The target is the ferric uptake regulation protein from Campylobacterota.

Target sequence: MKKEKLIEQLKQIVKIKGLKYTKQREIVLEVVNKSKKHLTTEEIYNHIKKKGIDQNIGIATVYRSLLFLEEVALISSITLEKGIKKYEINNETHHDHLVCIRCDKIIEFINETIENEQKNIARSYGFELMDHTMYLYGVCKDCKND

Starting minibinder sequence: SPKNLTRAEREARDAALMMITGAVLELVRTGGATLEKIATLRAQLRALPWKSETPRLGLMLADELEKEVRAQ

A model of the two together, with the target as the first chain:
């Protein structure tokens, strides 16, 4: 998503809720947005420290920022087998996830046939399908040769 | 040493890690931390049979919580 649109959304949400706009929330949001992959709290923290983006940010502040950004639906998370969360931008463009249970590799995909069948199933029960979340758990090609 | 754990022992370790790390995360979220609670959770994390590294997130959070409590 475009950086300017995300920051404007964050500013509007904070204003509506009567909360303070913090630089730390913006920094965390930008790190998640620039990533092409899902990141843990520790990975986000390490990126901020290694790149010198904020020398004084603590890992607890990173976590609290992620809690807020997820609560307001600017980011979403996937819970891995060990209970550890990885975060991504909550895109309007839907995608599903393949998750390797051995190395935690995550592959994003969209498949039109699956999307249409989910709609067909919902309609057959009289539902209007509004949203779905699908995770496929397995062993990736690199791990299955073990 | 964690490399010799059975599957059941690894699953128990991972469940304990999740539960103890979750307790640390709850203190971060709610702000109810004390030095005694932090020390207890840190010790529990360190007691788990780790394969190659200590539980970095839980320990890092415990350290930051301690700094926050001491700065009050």
């Amino acid at each position: 998503m475009k950086k300017e649109k995300l920051i404007e959304q964050l500013k509007q949400i904070v204003k509506i809720k009567g909360l303070k706009y913090t630089k730390q929330r913006e920094i965390v949001l930008e790190v998640v947005n620039k990533s092409k992959k899902h990141l843990t709290t520790e990975e986000i923290y390490n990126h901020i420290k290694k790149k010198g983006i904020d020398q004084n940010i603590g890992i607890a502040t990173v976590y609290r920022s992620l809690l807020f950004l997820e609560e307001v639906a600017l980011i979403s998370s996937i819970t891995l087998e060990k209970g550890i969360k990885k975060y991504e931008i909550n895109n309007e463009t839907h995608h599903d996830h393949l998750v390797c249970i051995r190395c935690d590799k995550i592959i994003e995909f969209i498949n039109e046939t699956i999307e249409n069948e989910q709609k067909n199933i919902a309609r057959s029960y009289g539902f209007e399908l509004m949203d779905h979340t699908m995770y496929l758990y397995g062993v990736c090609k690199d791990c299955k040769n073990d | 040493s964690p490399k010799n754990l059975t599957r059941a022992e690894r699953e128990a370790r991972d469940a304990a890690l999740m539960m103890i790390t979750g307790a640390v995360l709850e203190l971060v979220r709610t702000g109810g931390a004390t030095l005694e609670k932090i020390a207890t959770l840190r010790a529990q994390l360190r007691a788990l049979p780790w394969k190659s590294e200590t539980p970095r997130l839980g320990l890092m959070l415990a350290d930051e919580l301690e700094k926050e409590v001491r700065a009050q």

All structures and effects described here were predicted by a structural model, and none has been verified by experiment.

## Variant 1: Met19Arg

Met19Arg improved predicted binding over the starting design, and this variant became the reference, the design on which further mutations were made and judged. Neither side chain at this helix 1 position kept up a contact with the target, and binder Arg56 lost its salt bridge to target Glu42. The contacts did not explain the gain.

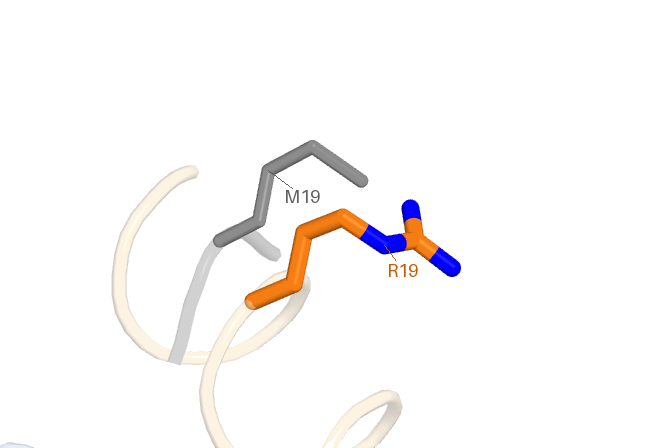
Met19Arg, with the old side chain in gray and the new in orange; target residues, otherwise blue, are too distant to appear. These views use one predicted model apiece and draw its polar contacts as dashes; the text follows the consensus of the predictions, so the two can differ.

## Variant 2: Met18Trp

Met18Trp left predicted binding essentially unchanged and was not kept. Like methionine, tryptophan lay against target Lys82 and Gly83. This helix 1 site apparently had room for a larger hydrophobic group but gained nothing from it.

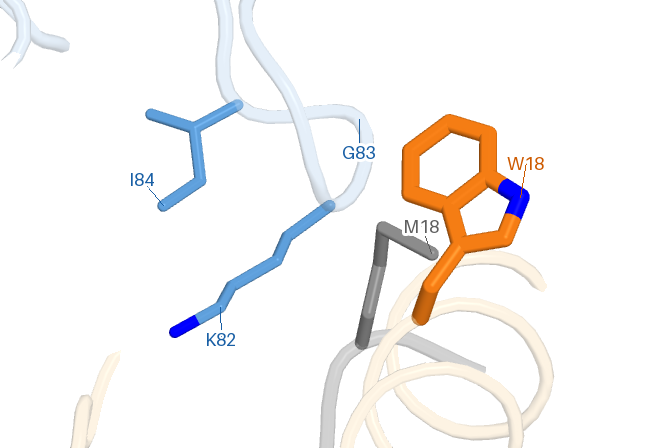
Met18Trp beside target Lys82, Gly83 and Ile84.

## Variant 3: Asp14Gly

Asp14Gly was predicted to weaken binding. Both residues only grazed target Lys82, so direct contact changed little. Glycine may have made helix 1 less stable, or removed a loose attraction between the acid and the lysine.

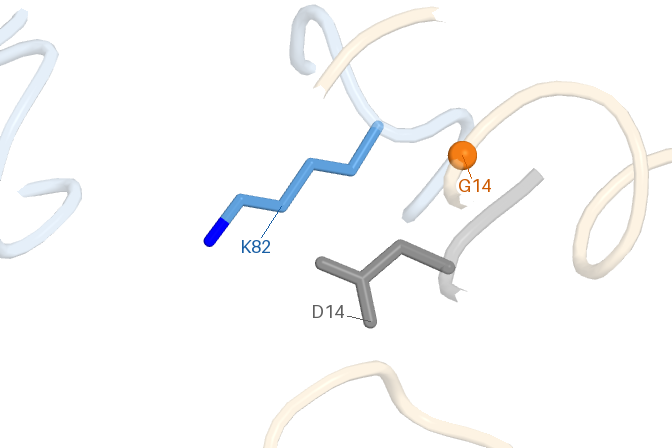
Asp14Gly near target Lys82.

## Variant 4: Glu64Asp

Glu64Asp greatly improved predicted binding and was carried into the reference. From helix 3, both acids rested against target Gly58, Ile59 and Ala60 and hydrogen-bonded to the backbone of the latter two. Because the partners stayed the same, the gain may have come from geometry. Aspartate is one methylene shorter and could present its carboxylate to the backbone amides at the start of this target helix with less strain or flexibility.

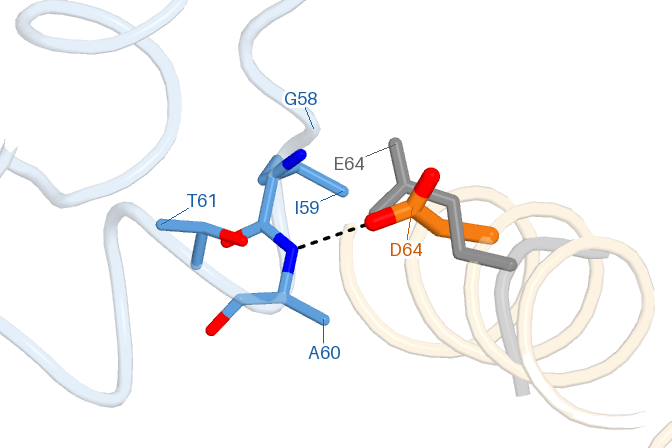
Glu64Asp with target Gly58, Ile59, Ala60 and Thr61.

## Variant 5: Leu65Phe

Predicted binding was reduced by Leu65Phe. The helix 3 leucine had only brushed target Arg64, whereas phenylalanine pressed on target Ala60, and the binder shifted. Binder Arg13 gained a salt bridge to target Glu81, and binder Val24 replaced Leu25 against target Tyr63. Meanwhile, target Lys82 lost its salt bridge with binder Asp14 and its contact with binder Met18. The bulky ring probably forced a less favorable overall fit.

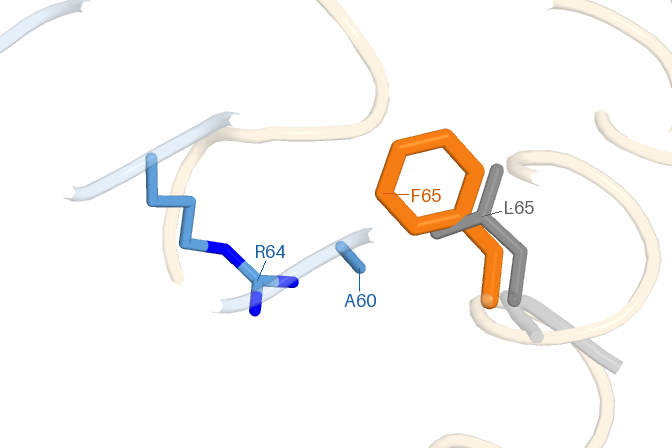
Leu65Phe next to target Ala60 and Arg64.

## Variant 6: Ala23Gln + Leu25Met

Ala23Gln + Leu25Met was predicted to strengthen binding, and both helix 1 mutations joined the reference. Position 23 had no lasting target contact before or after, while Met25 took over leucine's place against target Tyr63. A flexible, sulfur-containing side chain may fit that aromatic ring better, but neither mutation was tested alone.

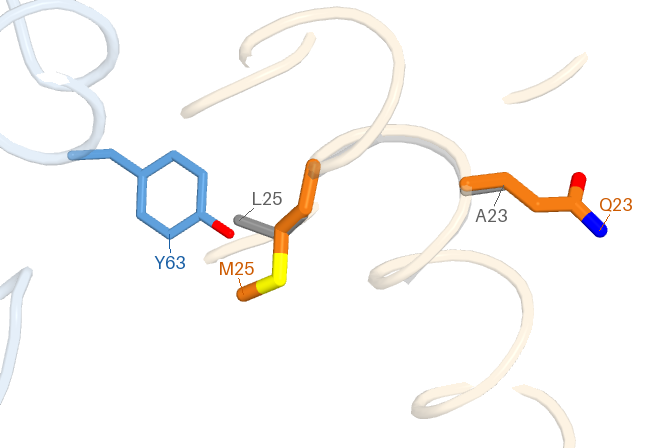
Ala23Gln + Leu25Met, shown with target Tyr63.

## Variant 7: Asp14Glu + Met18Glu

With Asp14Glu + Met18Glu, predicted binding was reduced. Glu14 preserved the salt bridge that aspartate made to target Lys82. Glu18 still touched target Gly83 but lacked methionine's contact with target Lys82. Putting a charge in place of a hydrophobic contact was a plausible cost, although the longer acid at position 14 could also have contributed.

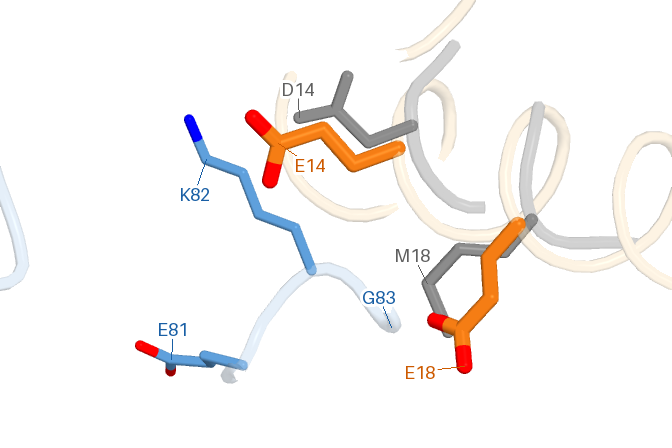
Asp14Glu + Met18Glu near target Glu81, Lys82 and Gly83.

## Variant 8: Val28Ala

Val28Ala made no appreciable difference to predicted binding, so the reference retained valine. In helix 1, valine contacted target Ala60, Tyr63 and Arg64. Alanine kept only the packing against Tyr63 and the backbone hydrogen bond to Arg64, while binder Pro55 gained contact with target Ile84. Valine's extra packing seemed either dispensable or compensated for.

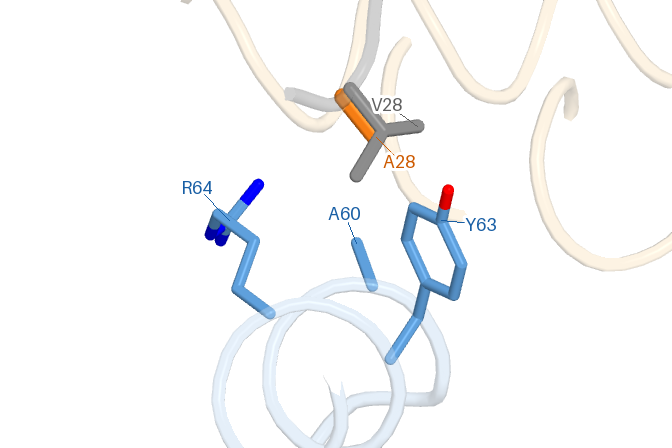
Val28Ala among target Ala60, Tyr63 and Arg64.

## Variant 9: Leu57Arg

Leu57Arg sharply reduced predicted binding. The helix 3 leucine had nestled against target Thr41, Glu42 and Ile59, and with arginine the binder could not be placed reliably. A long, charged side chain was probably a poor substitute for compact hydrophobic packing, even with a target acid nearby.

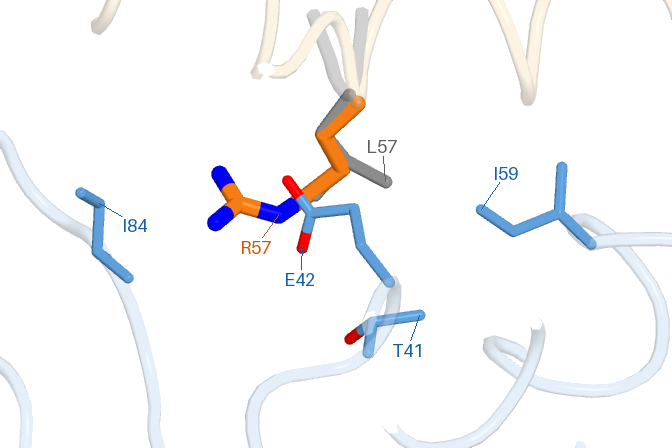
Leu57Arg laid onto the reference pose, with target Thr41, Glu42, Ile59 and Ile84.

## Variant 10: Glu68Trp

Glu68Trp was predicted to weaken binding severely. Glutamate had formed a salt bridge from helix 3 to target Arg64, which tryptophan cannot do. The modelled complex was too uncertain to show new contacts, so lost charge, added bulk or both could have been responsible.

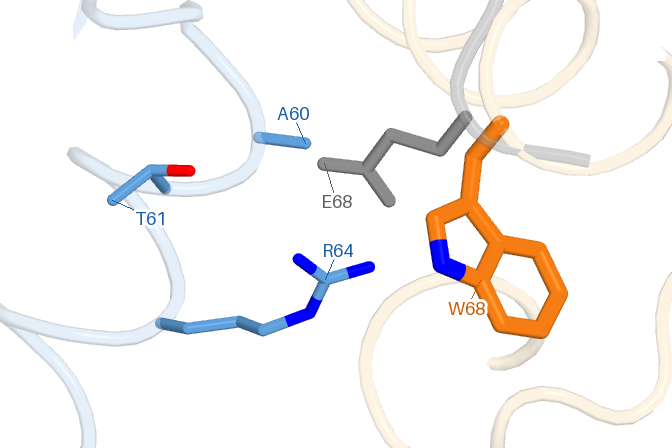
Glu68Trp with target Ala60, Thr61 and Arg64.

## Variant 11: Asp14Pro + Glu68Gln

Asp14Pro + Glu68Gln greatly reduced predicted binding and gave no trustworthy binding arrangement. The mutations removed the acids that had paired with target Lys82 and Arg64, respectively. Proline also tends to disrupt helices, so the loss could not be assigned to either salt bridge.

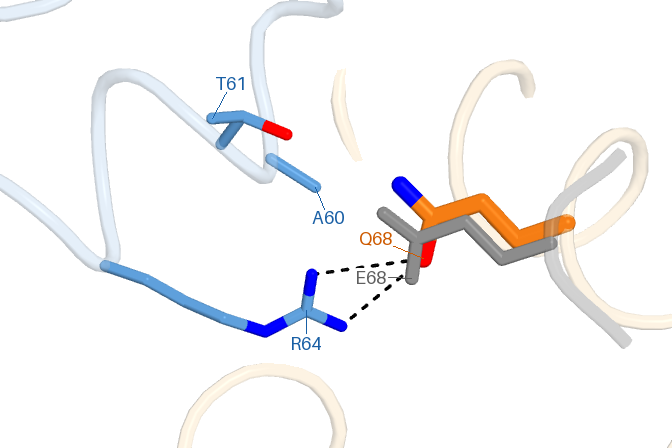
The Glu68Gln mutation near target Ala60, Thr61 and Arg64.

## Variant 12: Leu57Ala

Predicted binding fell steeply with Leu57Ala. Where leucine had contacted target Thr41, Glu42 and Ile59, alanine only just reached Glu42. Together with the arginine result, this suggested that the site needed a hydrophobic side chain large enough to fill it.

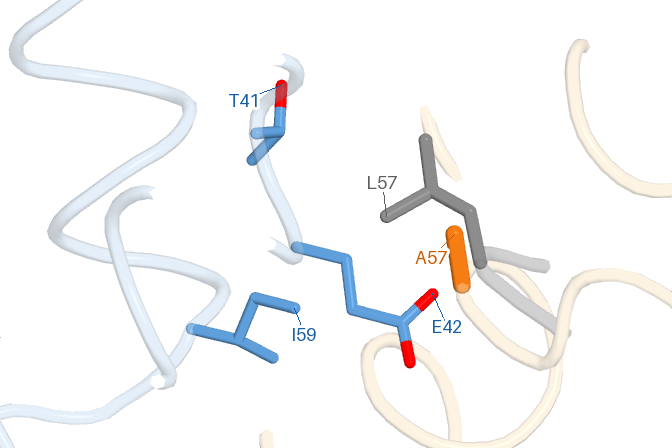
Leu57Ala facing target Thr41, Glu42 and Ile59.

## Variant 13: Val28Met + Leu57Asn

Val28Met + Leu57Asn was predicted to weaken binding greatly, and the binder's placement became uncertain. Polar asparagine probably could not reproduce leucine's packing around target Thr41 and Ile59. However, methionine also added length where valine had met target Ala60, Tyr63 and Arg64, and this variant could not separate the effects.

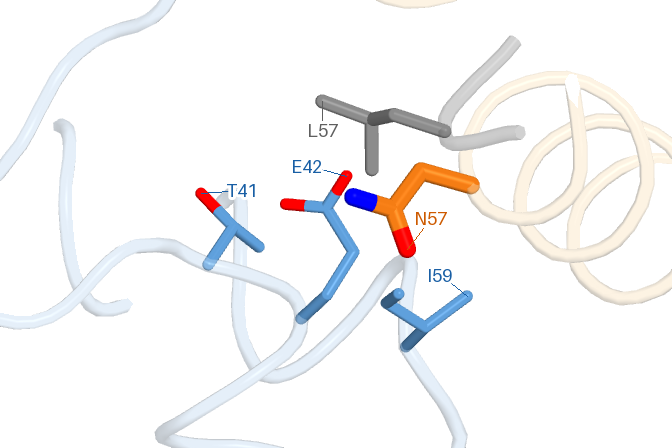
The Leu57Asn mutation laid onto the reference pose, with target Thr41, Glu42 and Ile59.

## Variant 14: Arg13Asn + Leu17Ser

Arg13Asn + Leu17Ser improved predicted binding and became the reference. Neither helix 1 position engaged the target consistently, before or after, but contacts changed in helix 3. Binder Thr54 gained a hydrogen bond to the backbone of target Lys82, and binder Glu53 settled against target Ile84, though close to the like charge of target Glu42. Binder Leu57 lost contact with that glutamate. The benefit was presumably indirect, and each mutation's share was unknown.

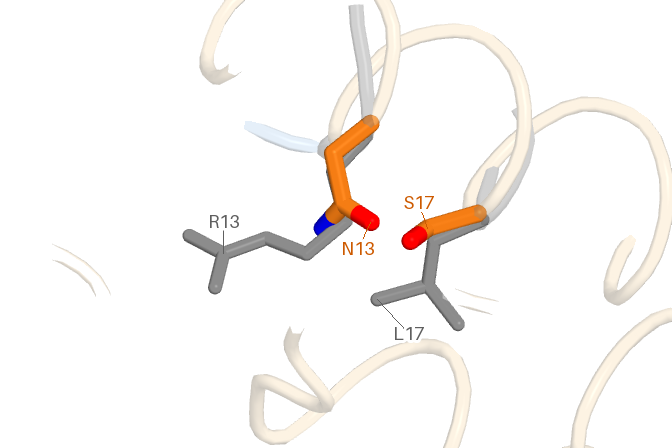
Arg13Asn + Leu17Ser, with no target residue near enough to be drawn.

## Variant 15: Asp14Tyr + Glu53Ser

Asp14Tyr + Glu53Ser reduced predicted binding. Tyr14 still leaned on target Lys82 but could not form aspartate's salt bridge. Ser53 removed the like charge near target Glu42, yet gave up most of the contact with target Ile84. One or both losses apparently outweighed any relief from repulsion.

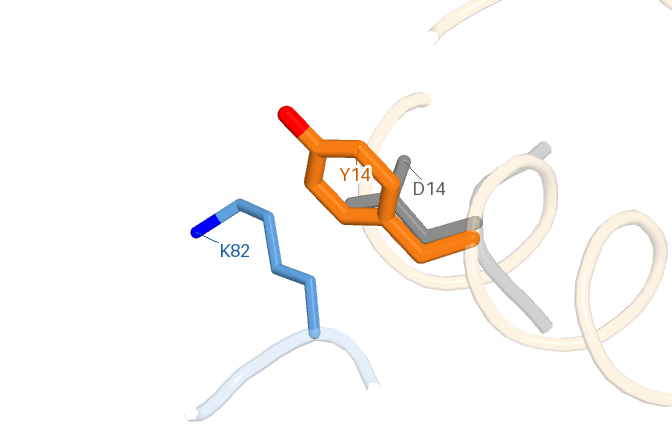
The Asp14Tyr mutation beside target Lys82.

## Variant 16: Val28Met

On its own, Val28Met strongly reduced predicted binding. Methionine still contacted target Ala60, Tyr63 and Arg64, but the backbone hydrogen bond to Arg64 disappeared, as did the salt bridge from binder Asp14 to target Lys82. Since alanine had been tolerated and had kept that hydrogen bond, the longer side chain probably hindered the close approach of helix 1.

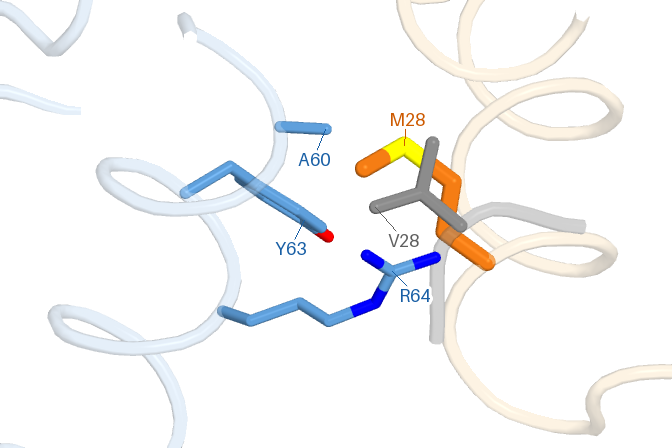
Val28Met among target Ala60, Tyr63 and Arg64.

## Variant 17: Asp64Tyr

Asp64Tyr caused a large drop in predicted binding, leaving no dependable model of the complex. Aspartate had fitted against target Gly58, Ile59 and Ala60. A bulky aromatic ring probably could neither fit there nor replace the carboxylate's hydrogen bonds to the target backbone.

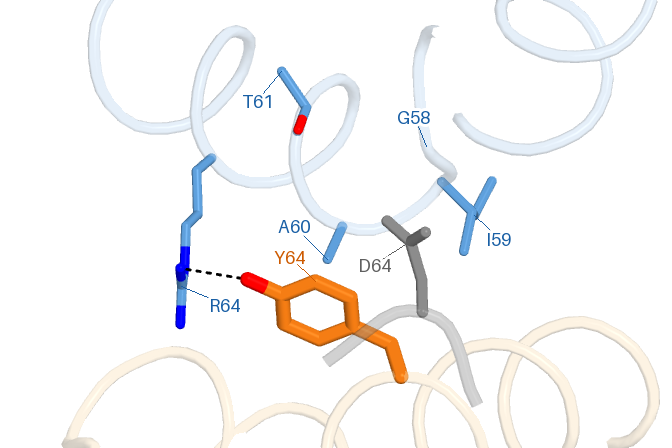
Asp64Tyr with target Gly58, Ile59, Ala60, Thr61 and Arg64.

## Variant 18: Met25Arg + Leu61Val

Met25Arg + Leu61Val was predicted to weaken binding substantially. Arg25 kept the contact with target Tyr63, reached target Leu67 and formed a salt bridge to target Glu70, but also lay against the positively charged target Lys85. In helix 3, Val61 retained leucine's contacts with target Ile59 and Tyr63 but not Ala60.

Elsewhere, binder Val28 lost its contact with target Ala60 and its hydrogen bond to target Arg64, and binder Thr54 parted from target Ile84. The new salt bridge apparently could not offset these changes, and either mutation might have caused the drop.

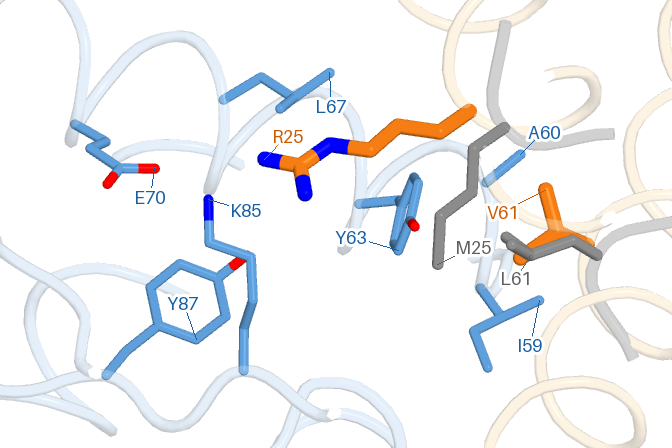
Met25Arg + Leu61Val with target residues including Ile59, Ala60, Tyr63, Leu67, Glu70 and Lys85.

## The final design

Variant 14 ranked best overall, with predicted binding greatly improved over the start. It carried Arg13Asn + Leu17Ser + Met19Arg + Ala23Gln + Leu25Met + Glu64Asp, and its interface was modelled with confidence.

Final sequence: SPKNLTRAEREANDAASMRITGQVMELVRTGGATLEKIATLRAQLRALPWKSETPRLGLMLADDLEKEVRAQ

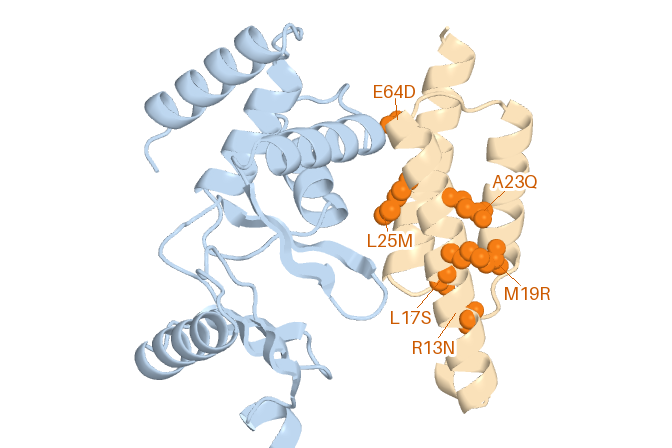
The final complex, with the target in pale blue, the binder in pale orange and side chains that differ from the start as orange spheres.

## What the predictions favored

The predictions favored hydrophobic packing around target Ile59 and Tyr63, supplied by binder Leu57, Met60 and Leu61 in helix 3 and Met25 and Val28 in helix 1. Position 57 did best with leucine, and position 28 with a small residue, valine or alanine. Binder position 18 accepted methionine or tryptophan against target Lys82 and Gly83.

Acids complemented this packing. Aspartate at binder position 64, hydrogen-bonded to the backbone of target Ile59 and Ala60, gave the clearest gain. Binder Asp14 and Glu68 paired with target Lys82 and Arg64, and every variant that replaced either fared worse. Binder Arg56 provided the reverse charge pairing, with target Glu42.

The predictions disfavored a tiny or charged residue at binder position 57, a long one at 28, glycine at 14, and aromatic bulk at 64, 65 or 68. Overall, they favored side chains that filled the hydrophobic sites while preserving the backbone hydrogen bonds beside them.